Recognition of a LytTR family DNA-binding domain by a nanobody

The site on this target, a LytTR family DNA-binding domain-containing protein from Lactobacillus, poses a mixed chemical problem. It offers a β-strand with backbone groups available for hydrogen bonding, and along that strand acidic side chains lie among nonpolar ones. More nonpolar residues stand in the neighbouring loops and helix. A binder has to reconcile the geometry of strand pairing with the shapes and charges of these side chains.

Target sequence: MIPVKYQDIYSLEVASRETNIYTENQQFSYHDRLSNMKANLPNYFIEASRSAIFNFNYIDHLELLDNWLIDVVLTNNYRIQISRRNIRNLKERLGI

Starting nanobody: QVQLQESGGGLVQAGGSLRLSCAVSGSGGIILREDWYRQAPGKQRELVASLRRSGGTNYADSVKGRFTITRDNAKNTVYLQMNSLKPEDTAVYYCHAIVARDPNSFTIKFYWGQGTQVTVSS

Folding the sequences together gives this model.
Amino acid sequence: MIPVKYQDIYSLEVASRETNIYTENQQFSYHDRLSNMKANLPNYFIEASRSAIFNFNYIDHLELLDNWLIDVVLTNNYRIQISRRNIRNLKERLGI
Amino acid sequence: QVQLQESGGGLVQAGGSLRLSCAVSGSGGIILREDWYRQAPGKQRELVASLRRSGGTNYADSVKGRFTITRDNAKNTVYLQMNSLKPEDTAVYYCHAIVARDPNSFTIKFYWGQGTQVTVSS
Repeated sequence: MIPVKYQDIYSLEVASRETNIYTENQQFSYHDRLSNMKANLPNYFIEASRSAIFNFNYIDHLELLDNWLIDVVLTNNYRIQISRRNIRNLKERLGI
Repeated sequence: QVQLQESGGGLVQAGGSLRLSCAVSGSGGIILREDWYRQAPGKQRELVASLRRSGGTNYADSVKGRFTITRDNAKNTVYLQMNSLKPEDTAVYYCHAIVARDPNSFTIKFYWGQGTQVTVSS
């Protein structure tokens, strides 16, 4: 169904009525909504916001911002902002 | 930079034991969490055991009671003691660490080792 293996996906982002799927070097548009795809994603995917989900295995680092906000930077240098409502879940998922 | 080097893998008969080591080297930081993951051929990488800075541990259900994660602070080394091994434990085992770069760090880095093969024969 998805044109790449889940393990190769770095992140997924909302794009209108489609989902952009990012790998190490490529971007794909997939004709389904991110909200529909969430239920089928393996447990190593972490919700960043309503519009973005990323793969734990490709985290390079976290940047801790003012007011305890967090950005995740992936090993392909892609940056994803963690929404305020997802900060606690992120910390629990990471055990930090 | 932190570097993680696994060792102690090998071939063992079912019911046997192995002790994996993960030596942590490189420039310092505060280790928040250290883990062992494993990946069998054709399967997704899975968390096996986790050790937090607080000393808290967590284990996958499939290894509870058989595997134990420990840390030797003097040697800066994390161990995975694997007892009562089963063929389904066959996998590449990876050390993983989450590190705050310094006490006031605004950056938390994630590190993976290169892996060590464990093969359990029947």

All structures and outcomes described here are computed, and none comes from an experiment. Residues are numbered sequentially along each chain, without an antibody numbering scheme.

In the starting model, the binder's CDR3 runs beside the target strand from D60 to L64, with binder residues F106, I108 and F110 making backbone hydrogen bonds to it. CDR1 meets target L94 and I96, while framework residues rest on target P42, Y44 and F56. Each step makes one mutation in the binder and compares the result with the reference, the best design so far. A mutation is carried forward only if it improves on that reference.

Step 1. L32→V shortens a CDR1 leucine that packs against target I96. Compared with the reference, the binder carrying it shows a large loss of predicted affinity. Valine still touches I96, but CDR3 shifts: binder F106 loses its backbone hydrogen bond to target L64 and meets target I70 and K91, while binder T107 and I108 lose packing on the strand. Binder I98 gains contact with target L94. The reach of leucine probably helps hold the binder where its CDR3 can pair fully.

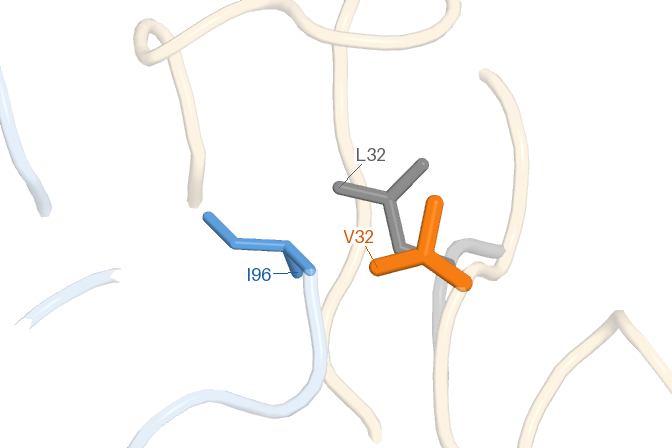
L32→V beside target I96, with the old side chain in gray, the new one in orange and target residues in blue. Here and below, any dashes link polar atoms that lie close in one sampled model; the discussion ignores those that don't recur across predictions.

Step 2. I108→F puts an aromatic ring in place of a CDR3 isoleucine that hydrogen-bonds through its backbone to target L62 and packs on L62 and L64. Its predicted effect is to reduce binding. Phenylalanine keeps these contacts and also reaches target I96. An added contact need not mean a better fit, and the broad, rigid ring may suit the space between the leucines less well than a compact aliphatic group.

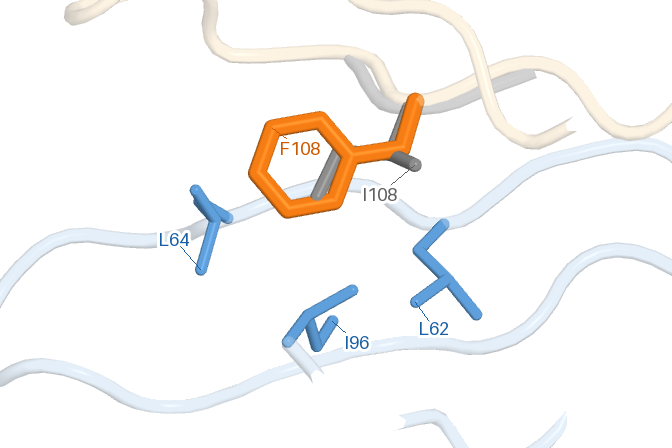
I108→F with target L62, L64 and I96.

Step 3. F110→W enlarges a CDR3 ring that lies among target F56, I59, L62 and L94, on a residue whose backbone bonds to target D60. Introducing it decreases the computed affinity. Tryptophan retains the hydrogen bond and most of the packing but loses target F56. Binder Y37 and H96 also leave F56, and binder R33 no longer packs on target L94. The indole appears too large for this hollow and may prop the surrounding surfaces apart.

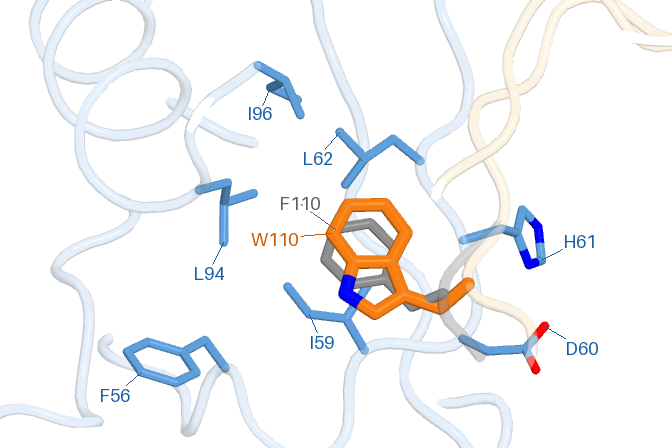
F110→W among target F56, I59, D60, H61, L62, L94 and I96.

Step 4. L32→P replaces the leucine resting on target I96 with a residue whose side chain closes onto its own backbone. Against the reference, this binder shows a steep fall in predicted affinity. Proline only grazes I96, and binder F106 stops packing on target L64. As with valine, a shorter side chain here coincides with disruption in CDR3, which suggests that length matters. Proline may also constrain CDR1 unfavourably.

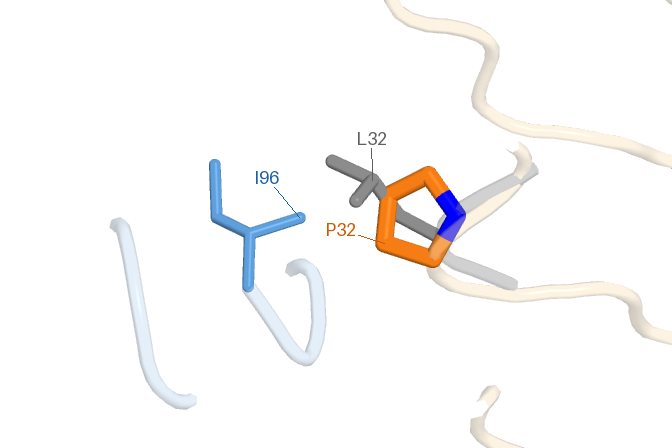
L32→P beside target I96.

Step 5. F106→L removes the ring from a CDR3 residue that packs on target L64 and shares a backbone hydrogen bond with it. What this does to modelled binding is essentially nothing, and the starting design remains the reference. Leucine makes both interactions, so aromatic character seems unnecessary for covering L64.

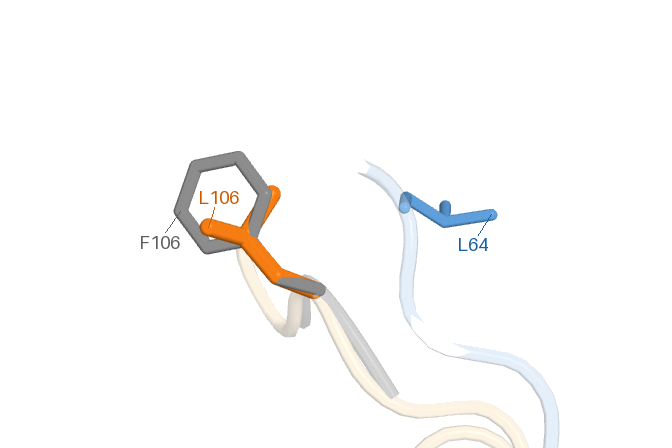
F106→L beside target L64.

Step 6. I108→R brings a long, positively charged side chain to the position that pairs with target L62 and packs on L62 and L64. The mutation sharply decreases predicted affinity. No reliable bound arrangement emerges, so the contacts of arginine cannot be described. A plausible cause is the cost of stripping water from a guanidinium group to place it among leucines, which cannot compensate its charge.

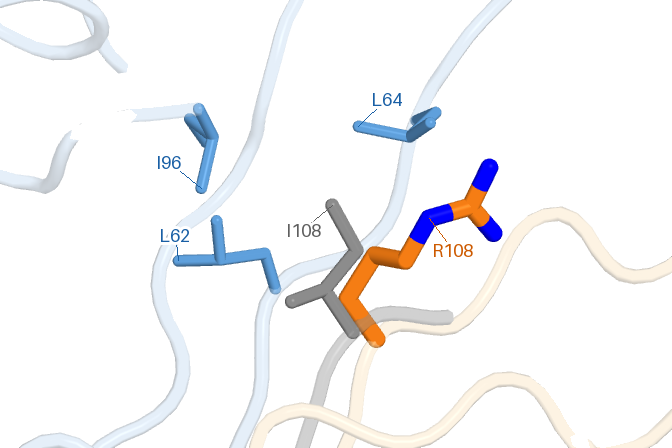
I108→R with target L62, L64 and I96.

Step 7. I98→V trims one carbon from a CDR3 isoleucine that packs on target I96. Relative to the reference, the variant shows a large loss of computed affinity. The model no longer settles on a trustworthy complex, leaving no contacts to explain so strong a response to so small a change. Since binder L32 touches the same target residue, one inference is that I96 needs close packing from both side chains.

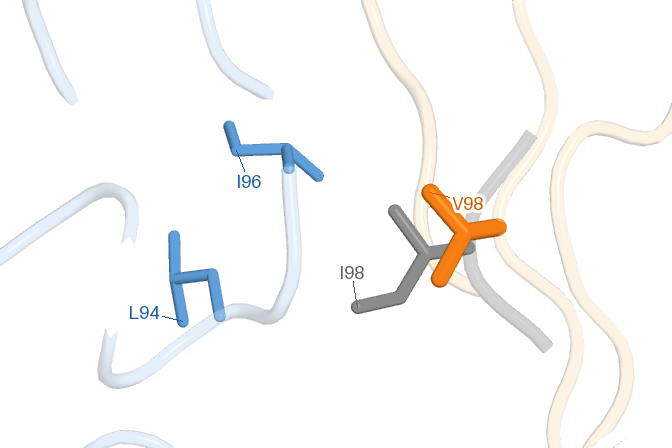
I98→V near target L94 and I96.

Step 8. F106→Y adds a hydroxyl to the ring lying on target L64, at a residue also joined to L64 through the backbone. The predicted effect on binding is negligible. Tyrosine preserves the packing and the hydrogen bond, and its hydroxyl finds no target partner. The far end of this side chain may simply face solvent.

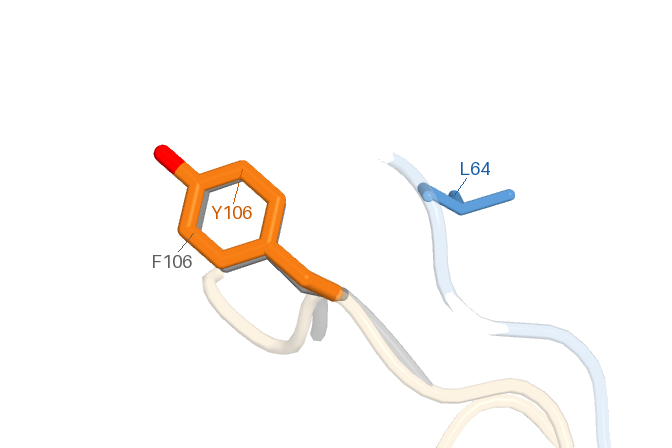
F106→Y beside target L64.

Step 9. R52→N exchanges a CDR2 arginine, which only brushes target G95, for a shorter neutral amide. Introducing it leaves the expected affinity about the same. Asparagine has no persistent contact with the target. The arginine's marginal touch, and its charge, apparently contribute little.

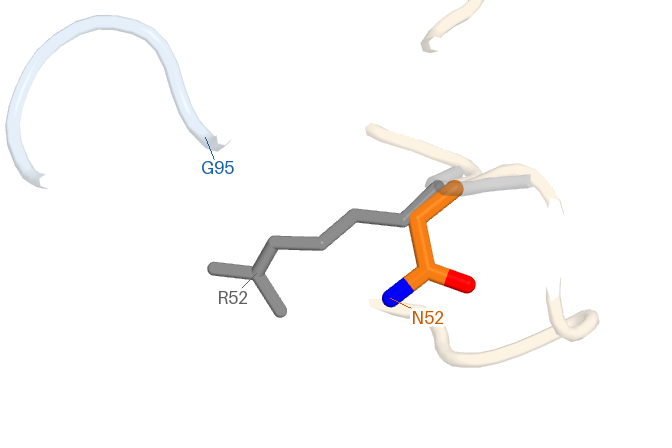
R52→N near target G95.

Step 10. T107→I substitutes a larger, nonpolar side chain for a CDR3 threonine that packs on target H61. In comparison with the reference, the binder carrying it shows a gain in predicted affinity, and it becomes the new reference. Isoleucine packs on both H61 and target E63. Side chains alternate along a strand, so these two lie on the face opposite target L62 and L64. Isoleucine keeps the β-branching that favours strand geometry and probably adds useful coverage of the histidine ring and the glutamate's methylene groups.

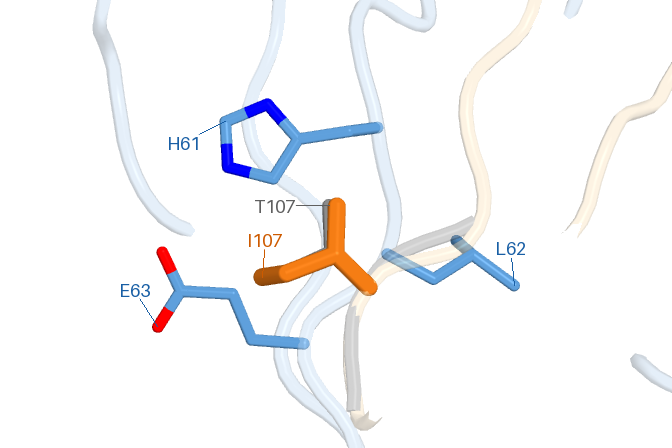
T107→I with target H61, L62 and E63.

Step 11. I107→D places a carboxylate where the reference's isoleucine covers target H61 and E63. Its effect is to reduce modelled binding greatly, so isoleucine stays. Aspartate hydrogen-bonds to the backbone of target L64 but gives up both packing contacts. Binder F106 loses its own bond to L64 and moves against target I70 and K91, binder F110 leaves target L62, and binder H96 leaves target F56. Repulsion from E63 and competition for the L64 backbone are likely causes of this disturbed pairing.

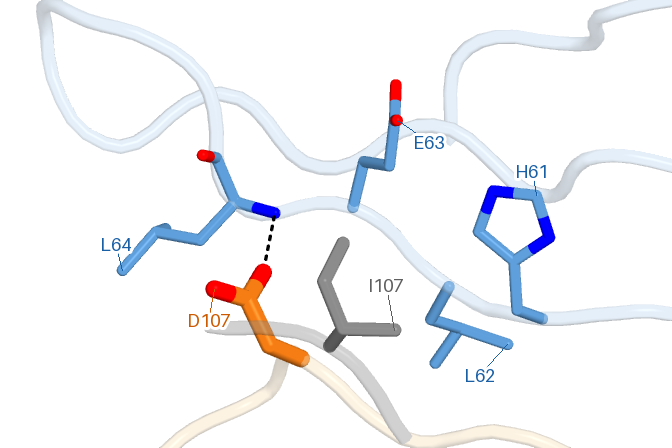
I107→D with target H61, L62, E63 and L64.

Step 12. F106→L is now made with I107 as its neighbour, again replacing a phenylalanine that packs on and hydrogen-bonds to target L64. The mutation leaves predicted affinity essentially unchanged and is not retained. Leucine reproduces both interactions, as in step 5, so the tolerance appears to hold with either threonine or isoleucine next door.

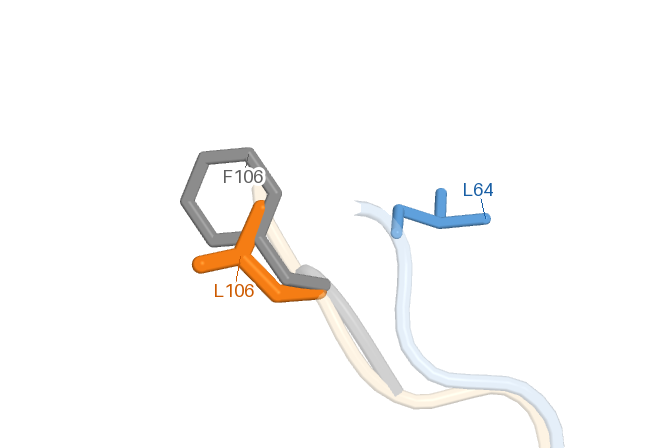
F106→L beside target L64, in the binder carrying I107.

Step 13. I108→P alters both the side chain that packs on target L62 and L64 and the backbone that bonds to L62. Compared with the reference, this binder shows a severe loss of computed affinity. No dependable binding geometry is found. Proline lacks an amide hydrogen and fits poorly within a β-strand, so it probably interrupts the pairing at its centre while also removing nonpolar bulk.

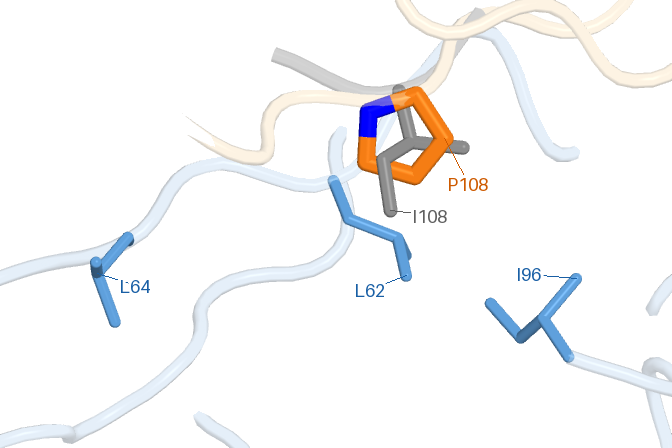
I108→P with target L62, L64 and I96.

Step 14. F106→K puts a flexible, positively charged side chain in place of the ring on target L64, at the residue that bonds to the L64 backbone. Its predicted effect is to improve binding, and the variant, carrying I107 and K106, becomes the reference. Lysine keeps the hydrogen bond and the packing, presumably using its methylene chain. Far away, binder Q44 regains a contact with target P42 seen in the starting model. These contacts do not readily explain the gain. Attraction to the acidic strand would account for lysine outperforming phenylalanine, leucine and tyrosine, but no salt bridge appears.

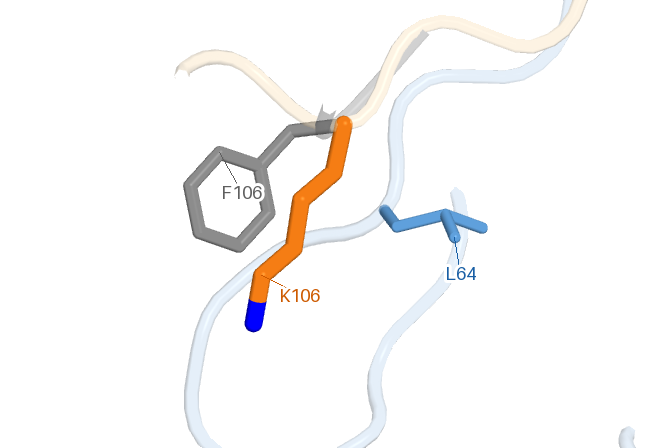
F106→K beside target L64.

Step 15. F110→H offers a smaller, polar ring at the position that packs among target F56, I59, L62 and L94 and pairs with D60. Introducing it strongly decreases predicted affinity. The complex cannot be modelled with confidence. Histidine would probably underfill the hollow and bury nitrogen atoms without good partners. Taken with the tryptophan result, this suggests that both the size and the nonpolar character of phenylalanine matter.

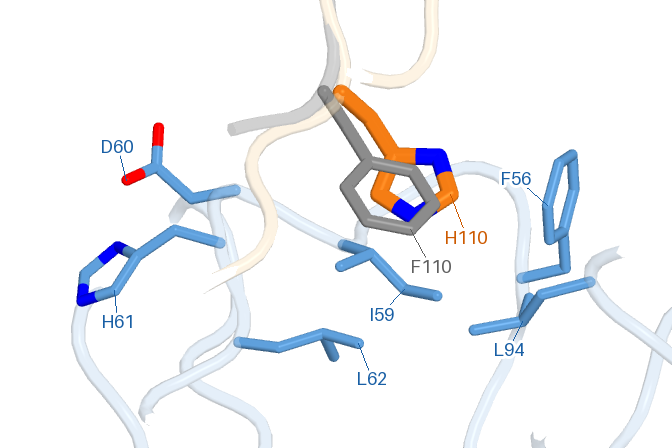
F110→H, with the variant laid onto the earlier design's pose, among target F56, I59, D60, H61, L62 and L94.

Step 16. K109→R changes the cation of a CDR3 residue that forms a salt bridge with target D60 and packs on target H61. Relative to the reference, the binder shows no appreciable change in expected affinity, and lysine is kept. Arginine makes the same interactions. Either long, basic side chain seems adequate, although a swap that preserves the charge cannot show how much the salt bridge is worth.

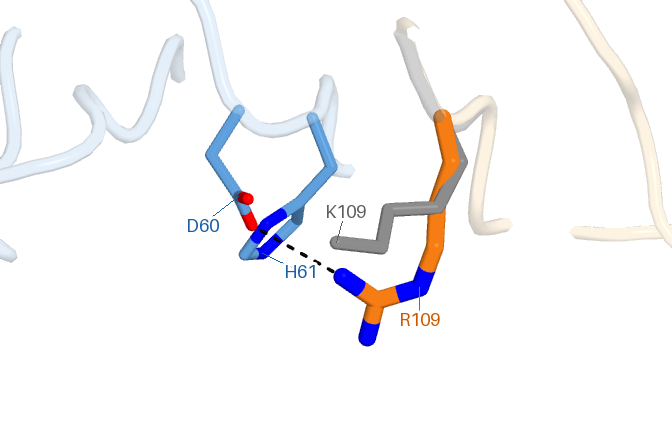
K109→R with target D60 and H61.

Step 17. N104→S shortens a polar CDR3 residue that has no lasting contact with the target. What it does to predicted binding is essentially nothing. Serine likewise stays clear of the target, and the exchange of one small polar group for another is probably easy to accommodate away from the interface.

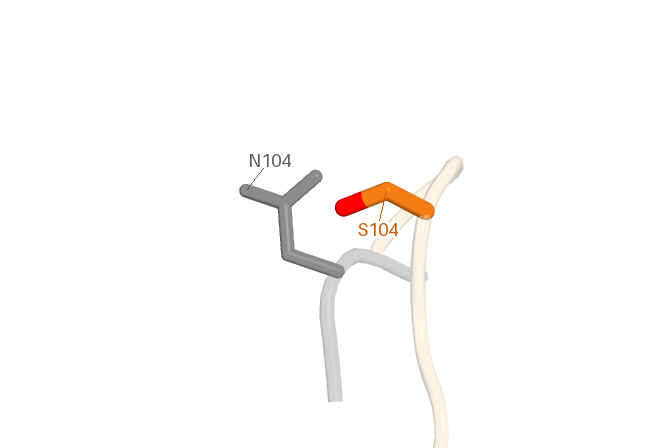
N104→S, with no target residue close enough to be drawn.

Step 18. D102→G removes the acidic side chain from a CDR3 position that makes no regular target contact. The mutation leaves computed affinity about where it was. Glycine makes no contact either, and binder K109 ceases to pack on target H61 while keeping its salt bridge. Neither this charge nor that particular packing contact appears to be decisive.

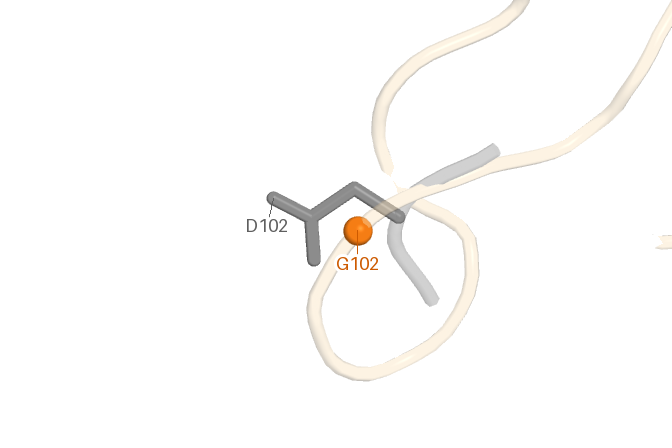
D102→G, with no target residue close enough to be drawn.

Step 19. G56→S adds a small polar side chain to a glycine in the binder's CDR2 that does not steadily touch the target. In comparison with the reference, the variant shows little or no change in predicted affinity and is not carried forward. Serine remains off the interface. Binder R52 now packs on target G95 and binder Q44 loses target P42, peripheral shifts that seem either unimportant or mutually offsetting.

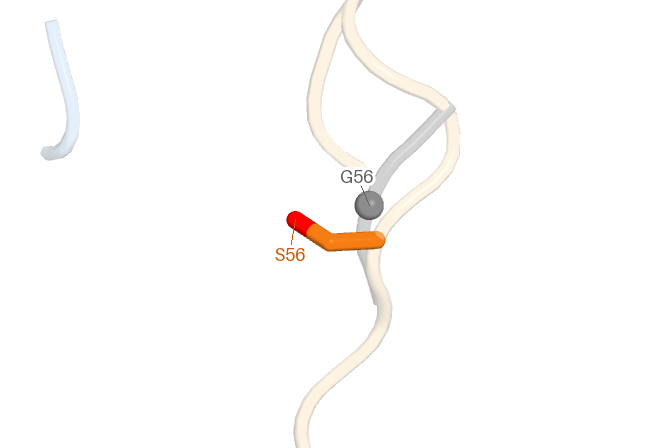
G56→S in the binder, with no target residue close enough to be drawn.

The best design overall is the reference from step 14, which carries F106→K/T107→I. It is predicted to bind better than the starting nanobody, and its interface is modelled with confidence. The strand pairing is preserved, and binder W112, which first packed on target F56, now hydrogen-bonds to the backbone of target N57.

Final nanobody: QVQLQESGGGLVQAGGSLRLSCAVSGSGGIILREDWYRQAPGKQRELVASLRRSGGTNYADSVKGRFTITRDNAKNTVYLQMNSLKPEDTAVYYCHAIVARDPNSKIIKFYWGQGTQVTVSS

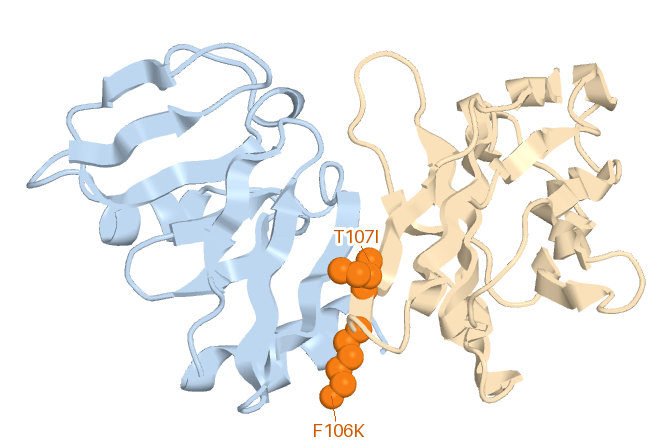
The whole final complex, with the target in pale blue, the binder in pale orange and the side chains changed by F106→K/T107→I as orange spheres.

For this target, the predictions favour a CDR3 strand whose backbone pairs with target L64, L62 and D60 through binder positions 106, 108 and 110. The nonpolar face calls for closely fitted side chains: phenylalanine at binder 110 among target F56, I59, L62 and L94, isoleucine at 108 against the two leucines of the strand, and leucine at 32 with isoleucine at 98 on target I96. On the other face, the models prefer isoleucine at binder 107 over target H61 and E63, and accept lysine or arginine at 109 opposite target D60. Binder position 106 tolerates varied side chains that can lie on target L64, with lysine the best of those tried. Binder positions 52, 56, 102 and 104 are indifferent to the mutations tested, and the contacts made by binder R33, H96 and the framework remain untested.

The same predictions argue against shortening the binder's side chains at 32 or 98, adding aromatic bulk at 108 or 110, and placing charged or polar groups at those two nonpolar positions. They also disfavour proline within the paired strand and an acidic residue at 107, beside the target's E63.